Substitutions in a minibinder against ribosomal protein S8

A histidine on one helix of 30S ribosomal protein S8, from Culex pipiens, sits where hydrophobic strand residues meet a long loop, in a site bordered by lysines and arginines. The starting design, a 75-residue minibinder, is modelled against this surface. All structures and outcomes here come from computation, with nothing measured in a laboratory.

Target sequence: MTKNNLTNDLRKLQSTLKSKKPIQLDNNQLKSCLIAEKLAKNAANGKIIINSEVQKIVMVKPKPIKKKKIVDFLKSSRILPTITGHVLMSTTRGLMTHHQAIQDQTGGIILAIIY

Starting design: MSEVERLILEIEEEFKKLGLNSNLQILEVEEDGKEGLALVIFLMGRAIVFEVNSKEEAVEAGRRFLKRVEKVLNQ

This is the structural model for those sequences.
């Protein structure tokens, strides 16, 4: 993991939510996570552009969360759309969203919400 | 345990009666130096986010979402 530039990078992203201006992120794990979750895409010169679907990025007062079993047997299309988001977490396997943390069966520390 | 924590557990138990494991987290959030609250409901691998102004409002948001899920499941 590179320097702990996570907060600075998230604030940079916040500043570009409306403009969708290409920006340089210093935290490589954050960059990789955003691209993998289709929350951002690569742009020229190693910069990234936040996806137009992203409306807000909020910082969370760090909060530990233990793994809970979430039974994935209801089809999500049957529940009326509400605000859904990506919860950014620090885990023993690195920075990831709750999607990956659930799949990896791991808890961690909640750091931010992207929605 | 606080009243809010007890009510959150009741909502989680109601989800469990529907056959759904859930976790409701009331999170202190910050955007551009402004503090706020959010309720995040982890359900079926999704994170459903409600911006709220108080812990009591978070409980209310959780109950409303539970009712929506009950309605969908009863169709």
């Amino acid at each position: 993991m590179t320097k702990n530039n996570l907060t600075n990078d998230l604030r940079k992203l916040q500043s570009t939510l409306k403009s969708k201006k290409p920006i340089q992120l210093d935290n490589n794990q954050l960059k990789s996570c955003l691209i993998a979750e289709k929350l951002a895409k690569n742009a020229a010169n190693g910069k990234i552009i936040i996806n137009s679907e992203v409306q807000k990025i909020v910082m969370v007062k760090p909060k530990p969360i233990k793994k809970k079993k979430i039974v994935d047997f209801l089809k999500s299309s049957r529940i009326l759309p509400t605000i859904t988001g990506h919860v950014l977490m620090s885990t023993t396997r690195g920075l990831m969203t709750h999607h990956q943390a659930i799949q990896d069966q791991t808890g961690g520390i909640i750091l931010a919400i992207i929605y | 345990m606080s009243e809010v924590e007890r009510l959150i557990l009741e909502i989680e138990e109601e989800f469990k009666k529907l056959g759904l494991n859930s976790n409701l987290q009331i999170l202190e959030v910050e955007e551009d130096g402004k503090e706020g609250l959010a309720l995040v409901i982890f359900l079926m691998g999704r994170a459903i986010v409600f911006e709220v102004n108080s812990k009591e409002e978070a409980v209310e948001a959780g109950r409303r979402f539970l009712k929506r899920v009950e309605k969908v499941l009863n169709q």

The binder's first strand pairs with the target's backbone at Met59 and Lys61, and its third strand pairs at Ile83 and Gly85. Between them, binder Phe42 rests against that histidine, His98. Each mutant is made from, and compared with, the parent, meaning the best design so far. Substituted residues always belong to the binder.

1. Ile48→Trp + Phe65→Val ranks about level with the parent. On the third strand, tryptophan replaces a marginal contact with packing against target Ser77, Leu80 and Thr84, while position 65, on the second helix, moves from target Thr82 to Leu80. Binder Gly45 loses its backbone hydrogen bond to target His99, so gains and losses may cancel. Neither substitution is kept.

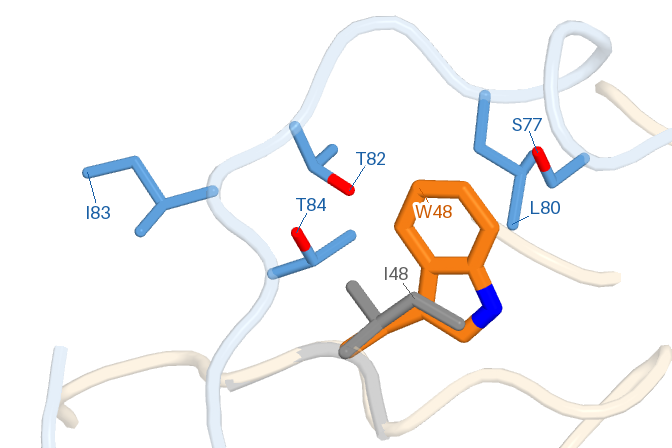
Ile48→Trp beside target Ser77, Leu80, Thr82, Ile83 and Thr84, with the old side chain gray, the new one orange and target residues blue, as in all close-ups. In every panel, a dashed line is a polar contact in that particular model; the discussion ignores those that don't recur across predictions.

2. Phe42→Lys + Met44→Ser is a far poorer predicted binder, and the model cannot place it reliably. In the parent, Phe42 on the second strand packs against target Ile65, Val87, His98 and Ile110, and Met44 in the following loop meets target Ile79. A charge in that largely hydrophobic patch is plausibly costly, but this mutant cannot separate the two substitutions.

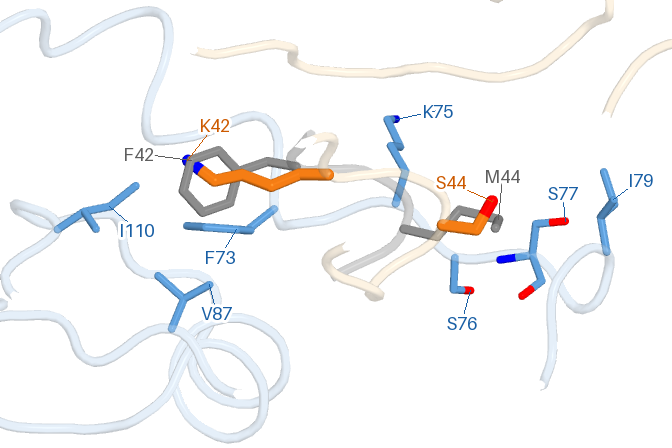
Met44→Ser and Phe42→Lys with target Phe73, Lys75, Ile79, Val87 and Ile110.

3. Glu30→Ala + Gly45→Phe ranks worse, with an uncertain binding mode. Alanine cannot form the salt bridge that Glu30, on the first strand, makes with target Arg11. Phenylalanine adds bulk to a loop where the glycine backbone hydrogen-bonds to target His99, and may disfavor the turn. Either could be responsible.

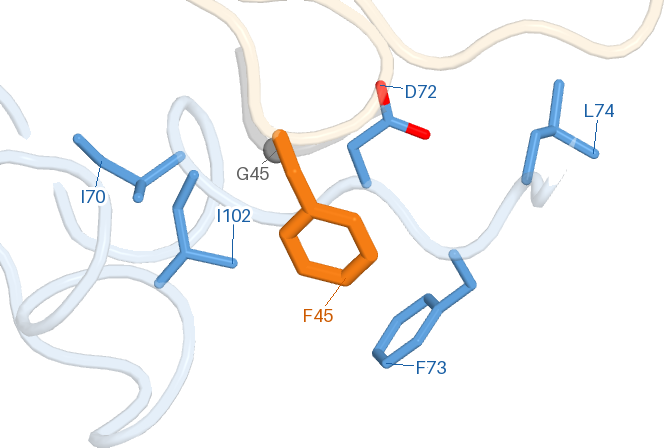
Gly45→Phe near target Ile70, Asp72, Phe73, Leu74 and Ile102.

4. Glu28→Asp + Phe42→Tyr falls far below the parent and yields no dependable complex. Glu28, on the first strand, holds target Lys61 through both backbone pairing and a salt bridge, which the shorter aspartate may reach less easily. Tyrosine keeps the ring at 42 but brings a hydroxyl to the hydrophobic patch. Both changes look conservative, yet the pair is poorly tolerated.

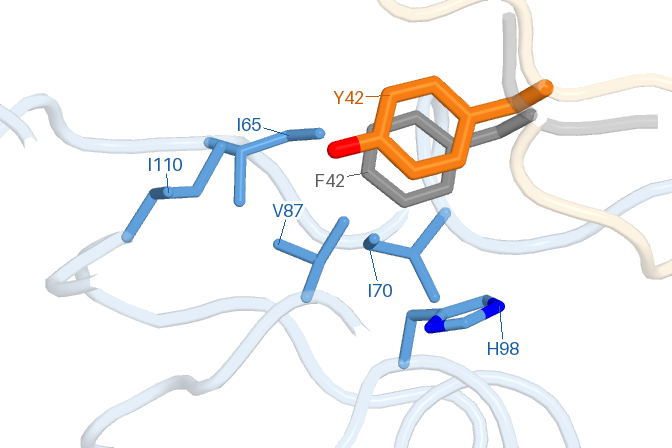
Phe42→Tyr among target Ile65, Ile70, Val87, His98 and Ile110.

5. Ile26→Val + Phe42→Glu also ranks much worse, without a settled position on the target. Ile26, on the first strand, bonds to target Lys63 through its backbone, which valine retains. Suspicion therefore falls on the glutamate, which offers a carboxylate to nonpolar side chains, although its effect is not isolated.

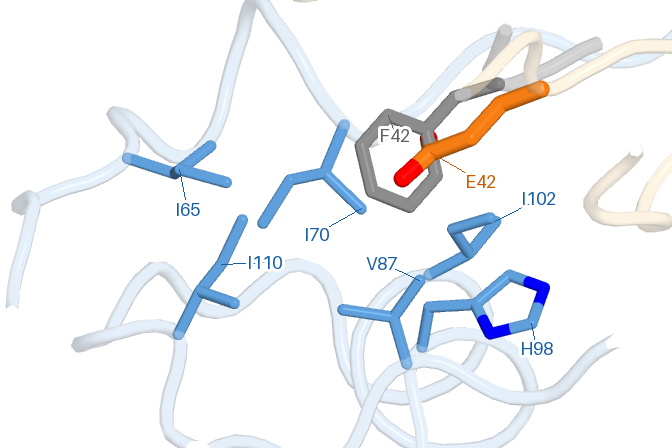
Phe42→Glu among target Ile65, Ile70, Val87, His98, Ile102 and Ile110.

6. Phe42→Asn alone makes a much poorer predicted binder, again with no trustworthy placement. A small polar amide presumably cannot replace the ring's packing on target Ile65, Val87, His98 and Ile110. Losing Phe42 is thus enough for a large drop, and could account for mutants 2, 4 and 5 as well.

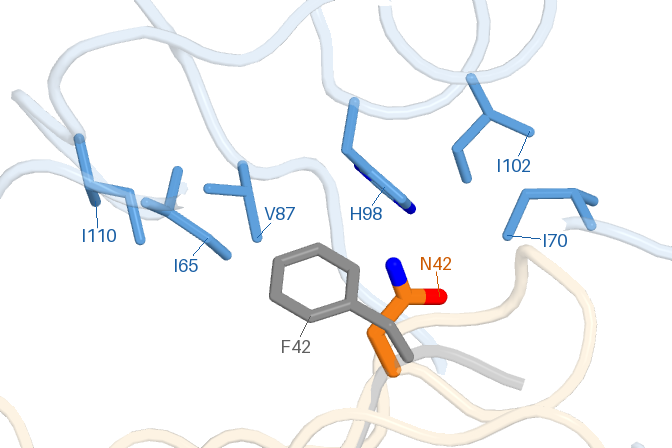
Phe42→Asn within the site formed by target Ile65, Ile70, Val87, His98, Ile102 and Ile110.

7. Asn21→Met + Leu73→Val leaves the ranking essentially unchanged. In a binder loop, methionine packs on target Val71, which asparagine only grazed. Position 73, on the second helix, has no persistent target contact with either side chain. The added packing at the rim brings no evident benefit, and the parent stays.

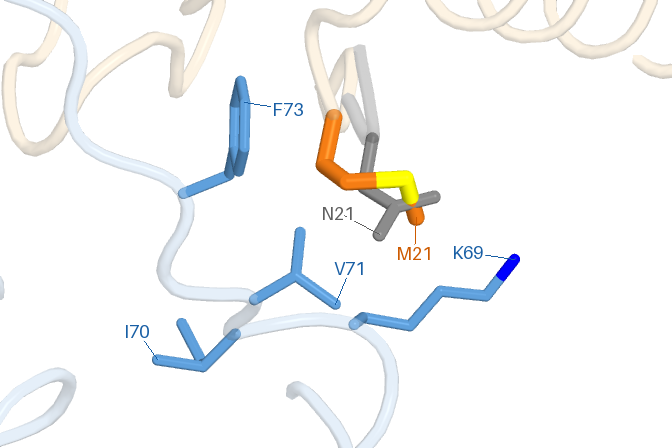
Asn21→Met beside target Lys69, Ile70, Val71 and Phe73.

8. Gln25→Tyr + Asp32→Val ranks far worse, and its docking is uncertain. Gln25, on the first strand, hydrogen-bonds to target Lys63 and packs on Ile65, whereas loop residue Asp32 only brushes target Arg11 and Gln14. Tyrosine may fit poorly, or valine may distort the loop; the old contacts do not say which.

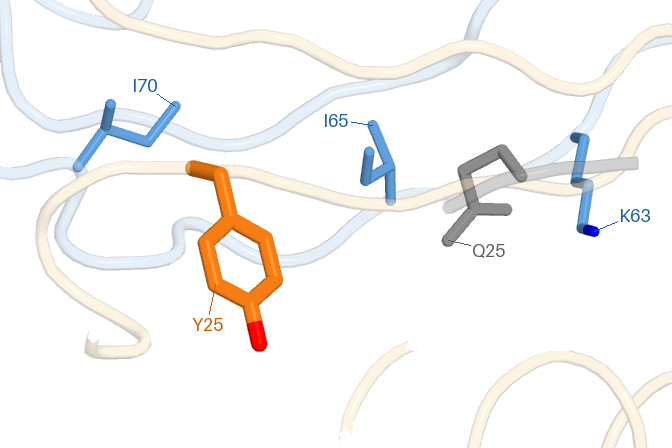
Gln25→Tyr, laid onto the parent's pose, with target Lys63, Ile65 and Ile70.

9. Leu27→Phe + Glu28→Arg is a poorer predicted binder whose position is left unresolved. Leu27, on the first strand, nestles among target Val60, Lys63, Ile110 and Ile113, where a rigid ring may be too large. Arginine at 28 puts a like charge beside target Lys61 in place of a salt bridge. The cost cannot be divided between them.

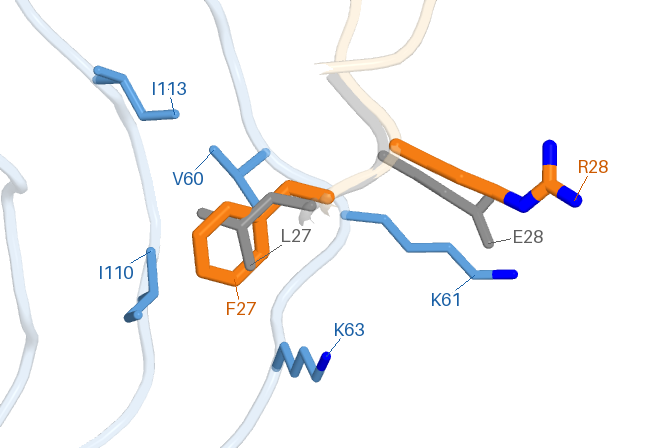
Leu27→Phe and Glu28→Arg against target Val60, Lys61, Lys63, Ile110 and Ile113.

10. Glu30→Arg makes little difference to the ranking and is not kept. The salt bridge to target Arg11 disappears, as does that between binder Glu28 and target Lys61, but position 30 still pairs with the backbone of target Met59. The Arg11 bridge therefore looks dispensable, which points toward Gly45→Phe as the likelier problem in mutant 3.

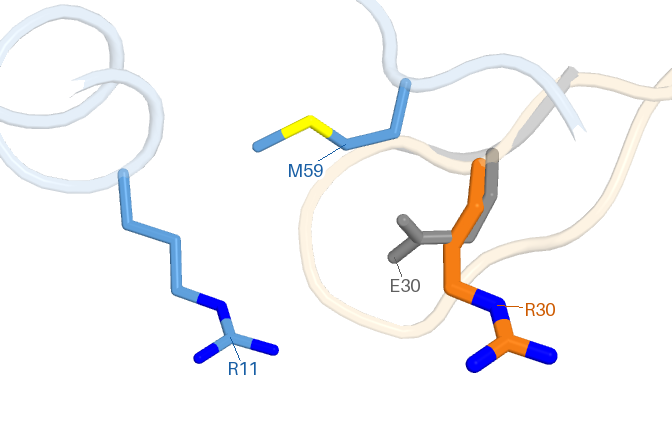
Glu30→Arg next to target Arg11 and Met59.

11. Met44→Ser ranks better and becomes the parent. Methionine's packing on target Ile79 gives way to hydrogen bonds with target Asp72 and the backbone of Phe73, plus contact with Leu74. A small polar residue may let the two loops fit more closely, outweighing losses elsewhere that include the binder's Glu28 salt bridge. This further implicates Phe42→Lys in mutant 2.

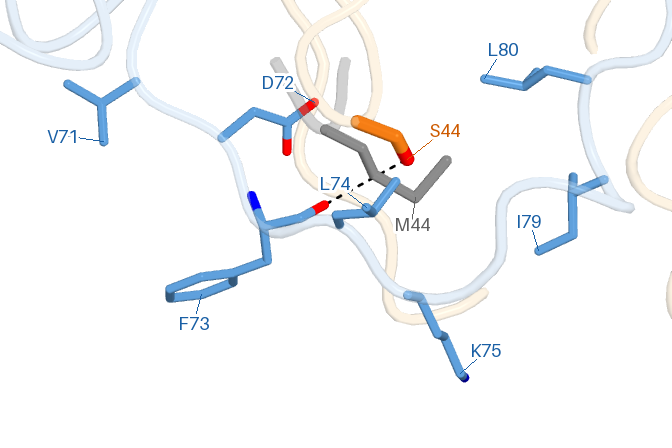
Met44→Ser along target Val71, Asp72, Phe73, Leu74, Lys75, Ile79 and Leu80.

12. Gln25→Phe ranks on a par with the new parent and is not adopted. The ring gives up the hydrogen bond to target Lys63 and lies against Ile65 and Lys69, whose backbone now bonds to binder Asn23. Binder Ile26 loses its bond to target Lys63, and Ser44 lets go of target Asp72 and Leu74. The exchange appears to be even.

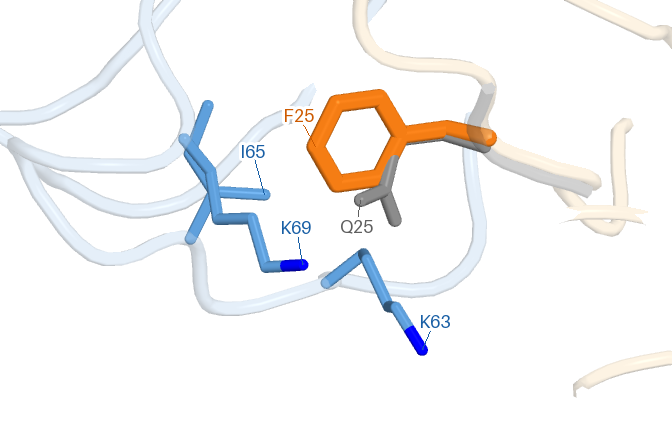
Gln25→Phe with target Lys63, Ile65 and Lys69.

13. Ala47→Glu + Val69→Ala is a far poorer predicted binder, for which no convincing complex emerges. Ala47, on the third strand, pairs with the backbone of target Gly85 and tucks its methyl against His98, probably leaving little room for a long, charged side chain. Val69, on the second helix, has only fleeting contact with target Leu80, though shortening it could affect the binder's fold.

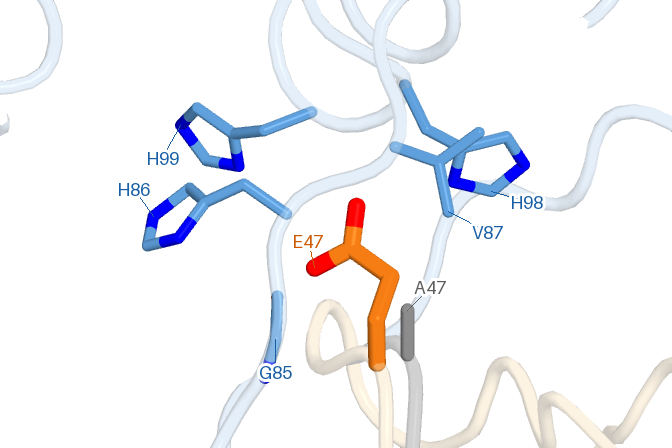
Ala47→Glu near target Gly85, His86, Val87, His98 and His99.

14. With Arg46→Glu + Val72→Glu the design ranks better, and both are carried forward. Arg46, on the third strand, bonded to the backbone of target Leu80 and packed on Thr84. Glutamate makes only glancing contacts there, and position 72, on the second helix, remains loosely near target Arg78. Binder Glu28 regains its salt bridge to target Lys61, while Ser44 loses target Asp72 and Leu74. The local contacts do not explain the gain, but a more negative binder may suit this basic target.

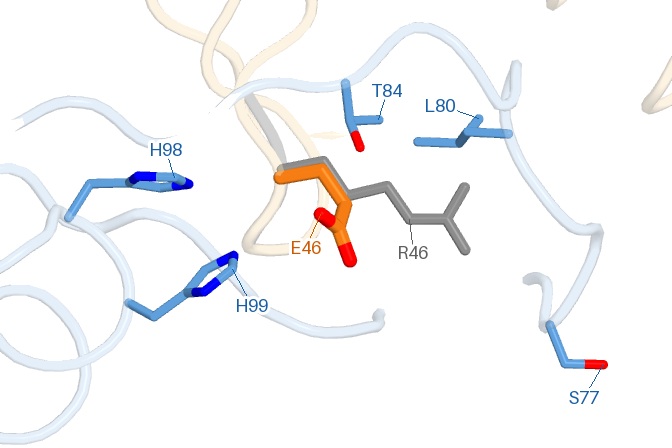
Arg46→Glu with target Ser77, Leu80, Thr84, His98 and His99.

15. Gln25→Phe + Asp32→Asn gives a better predicted binder, which takes over as the parent. As in mutant 12, the ring packs on target Ile65 and Lys69, binder Asn23 bonds to the Lys69 backbone, and the hydrogen bonds to target Lys63 go. Asn32 merely skims target Gln14. Since Phe25 alone was neutral on an earlier parent, the gain could reflect Asn32, the changed background or their combination.

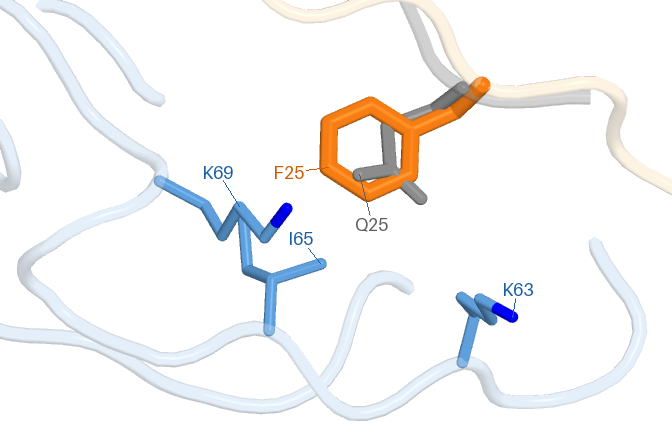
Gln25→Phe alongside target Lys63, Ile65 and Lys69.

16. Glu51→Asp + Glu72→Lys ranks neither better nor worse, so the parent is retained. On the third strand, aspartate preserves the salt bridge to target Lys56 and the hydrogen bond and packing with Tyr115, suggesting that either acid serves. Lys72 loses the backbone hydrogen bond to target Arg78 that Glu72 makes in this parent. A negative charge at 72 appears inessential.

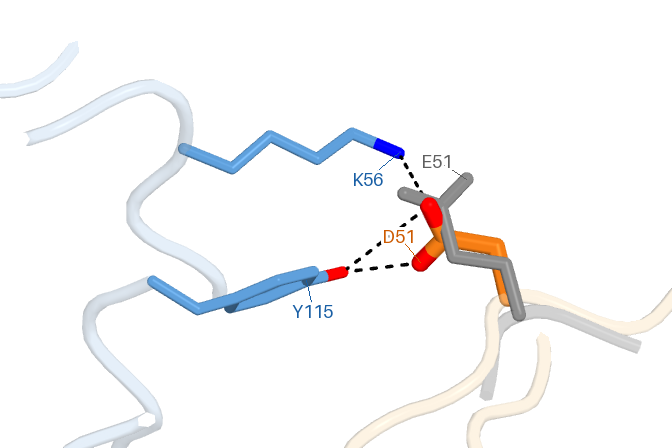
Glu51→Asp facing target Lys56 and Tyr115.

17. Glu31→Ser + Ala47→Leu ranks far worse. At the end of the first strand, serine gives up the salt bridge to target Lys56 and the packing on Gln14, Lys56 and Val58. Leucine touches target Gly85 and Val87 but loses the backbone pairing with Gly85 and the His98 contact. Its bulk may push the strands apart, consistent with mutant 13, although neither mutant isolates position 47.

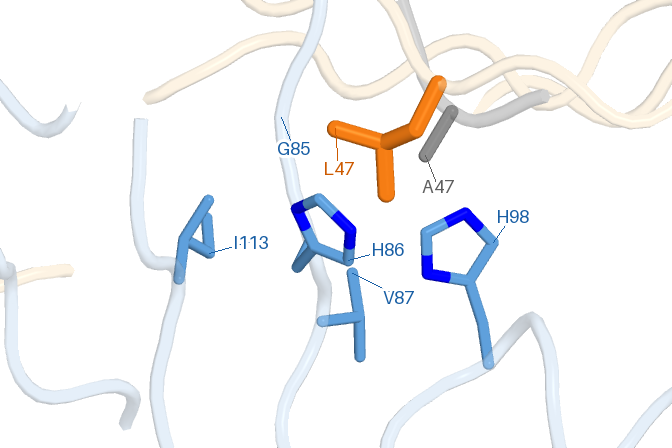
Ala47→Leu among target Gly85, His86, Val87, His98 and Ile113.

The best design overall is mutant 15, carrying Gln25→Phe + Asp32→Asn + Met44→Ser + Arg46→Glu + Val72→Glu. It ranks far better than the starting design, and its interface is predicted with confidence.

Final design: MSEVERLILEIEEEFKKLGLNSNLFILEVEENGKEGLALVIFLSGEAIVFEVNSKEEAVEAGRRFLKRVEKELNQ

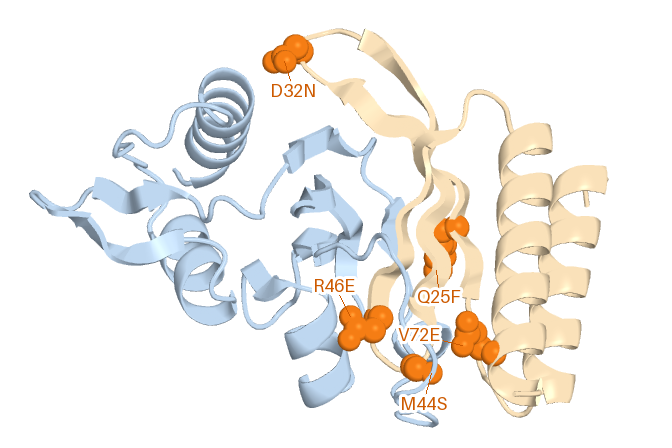
The whole final complex, with the target pale blue, the binder pale orange and side chains that differ from the start as orange spheres.

The predictions favor a binder that pairs its backbone with target Met59, Lys61, Ile83 and Gly85 and covers the hydrophobic surface between these strand edges. The clearest preference is for phenylalanine at binder position 42, against target Ile65, Val87 and His98. Binder Leu27, Val29 and Val49 supply aliphatic packing around it, and Phe25 can cover target Ile65 and Lys69. Nearby, small residues are favored: serine at 44 and, on evidence from paired substitutions only, glycine at 45 and alanine at 47.

At the edges, the favored design sets binder Glu28 against target Lys61, Glu31 against Lys56, and an acid at 51 against Lys56 and Tyr115. Binder positions 30 and 72 appear to tolerate either charge. The predictions argue most firmly against polar or charged replacements for Phe42, and more tentatively against added bulk at 27, 45 or 47 and against altering Glu28 or Glu31.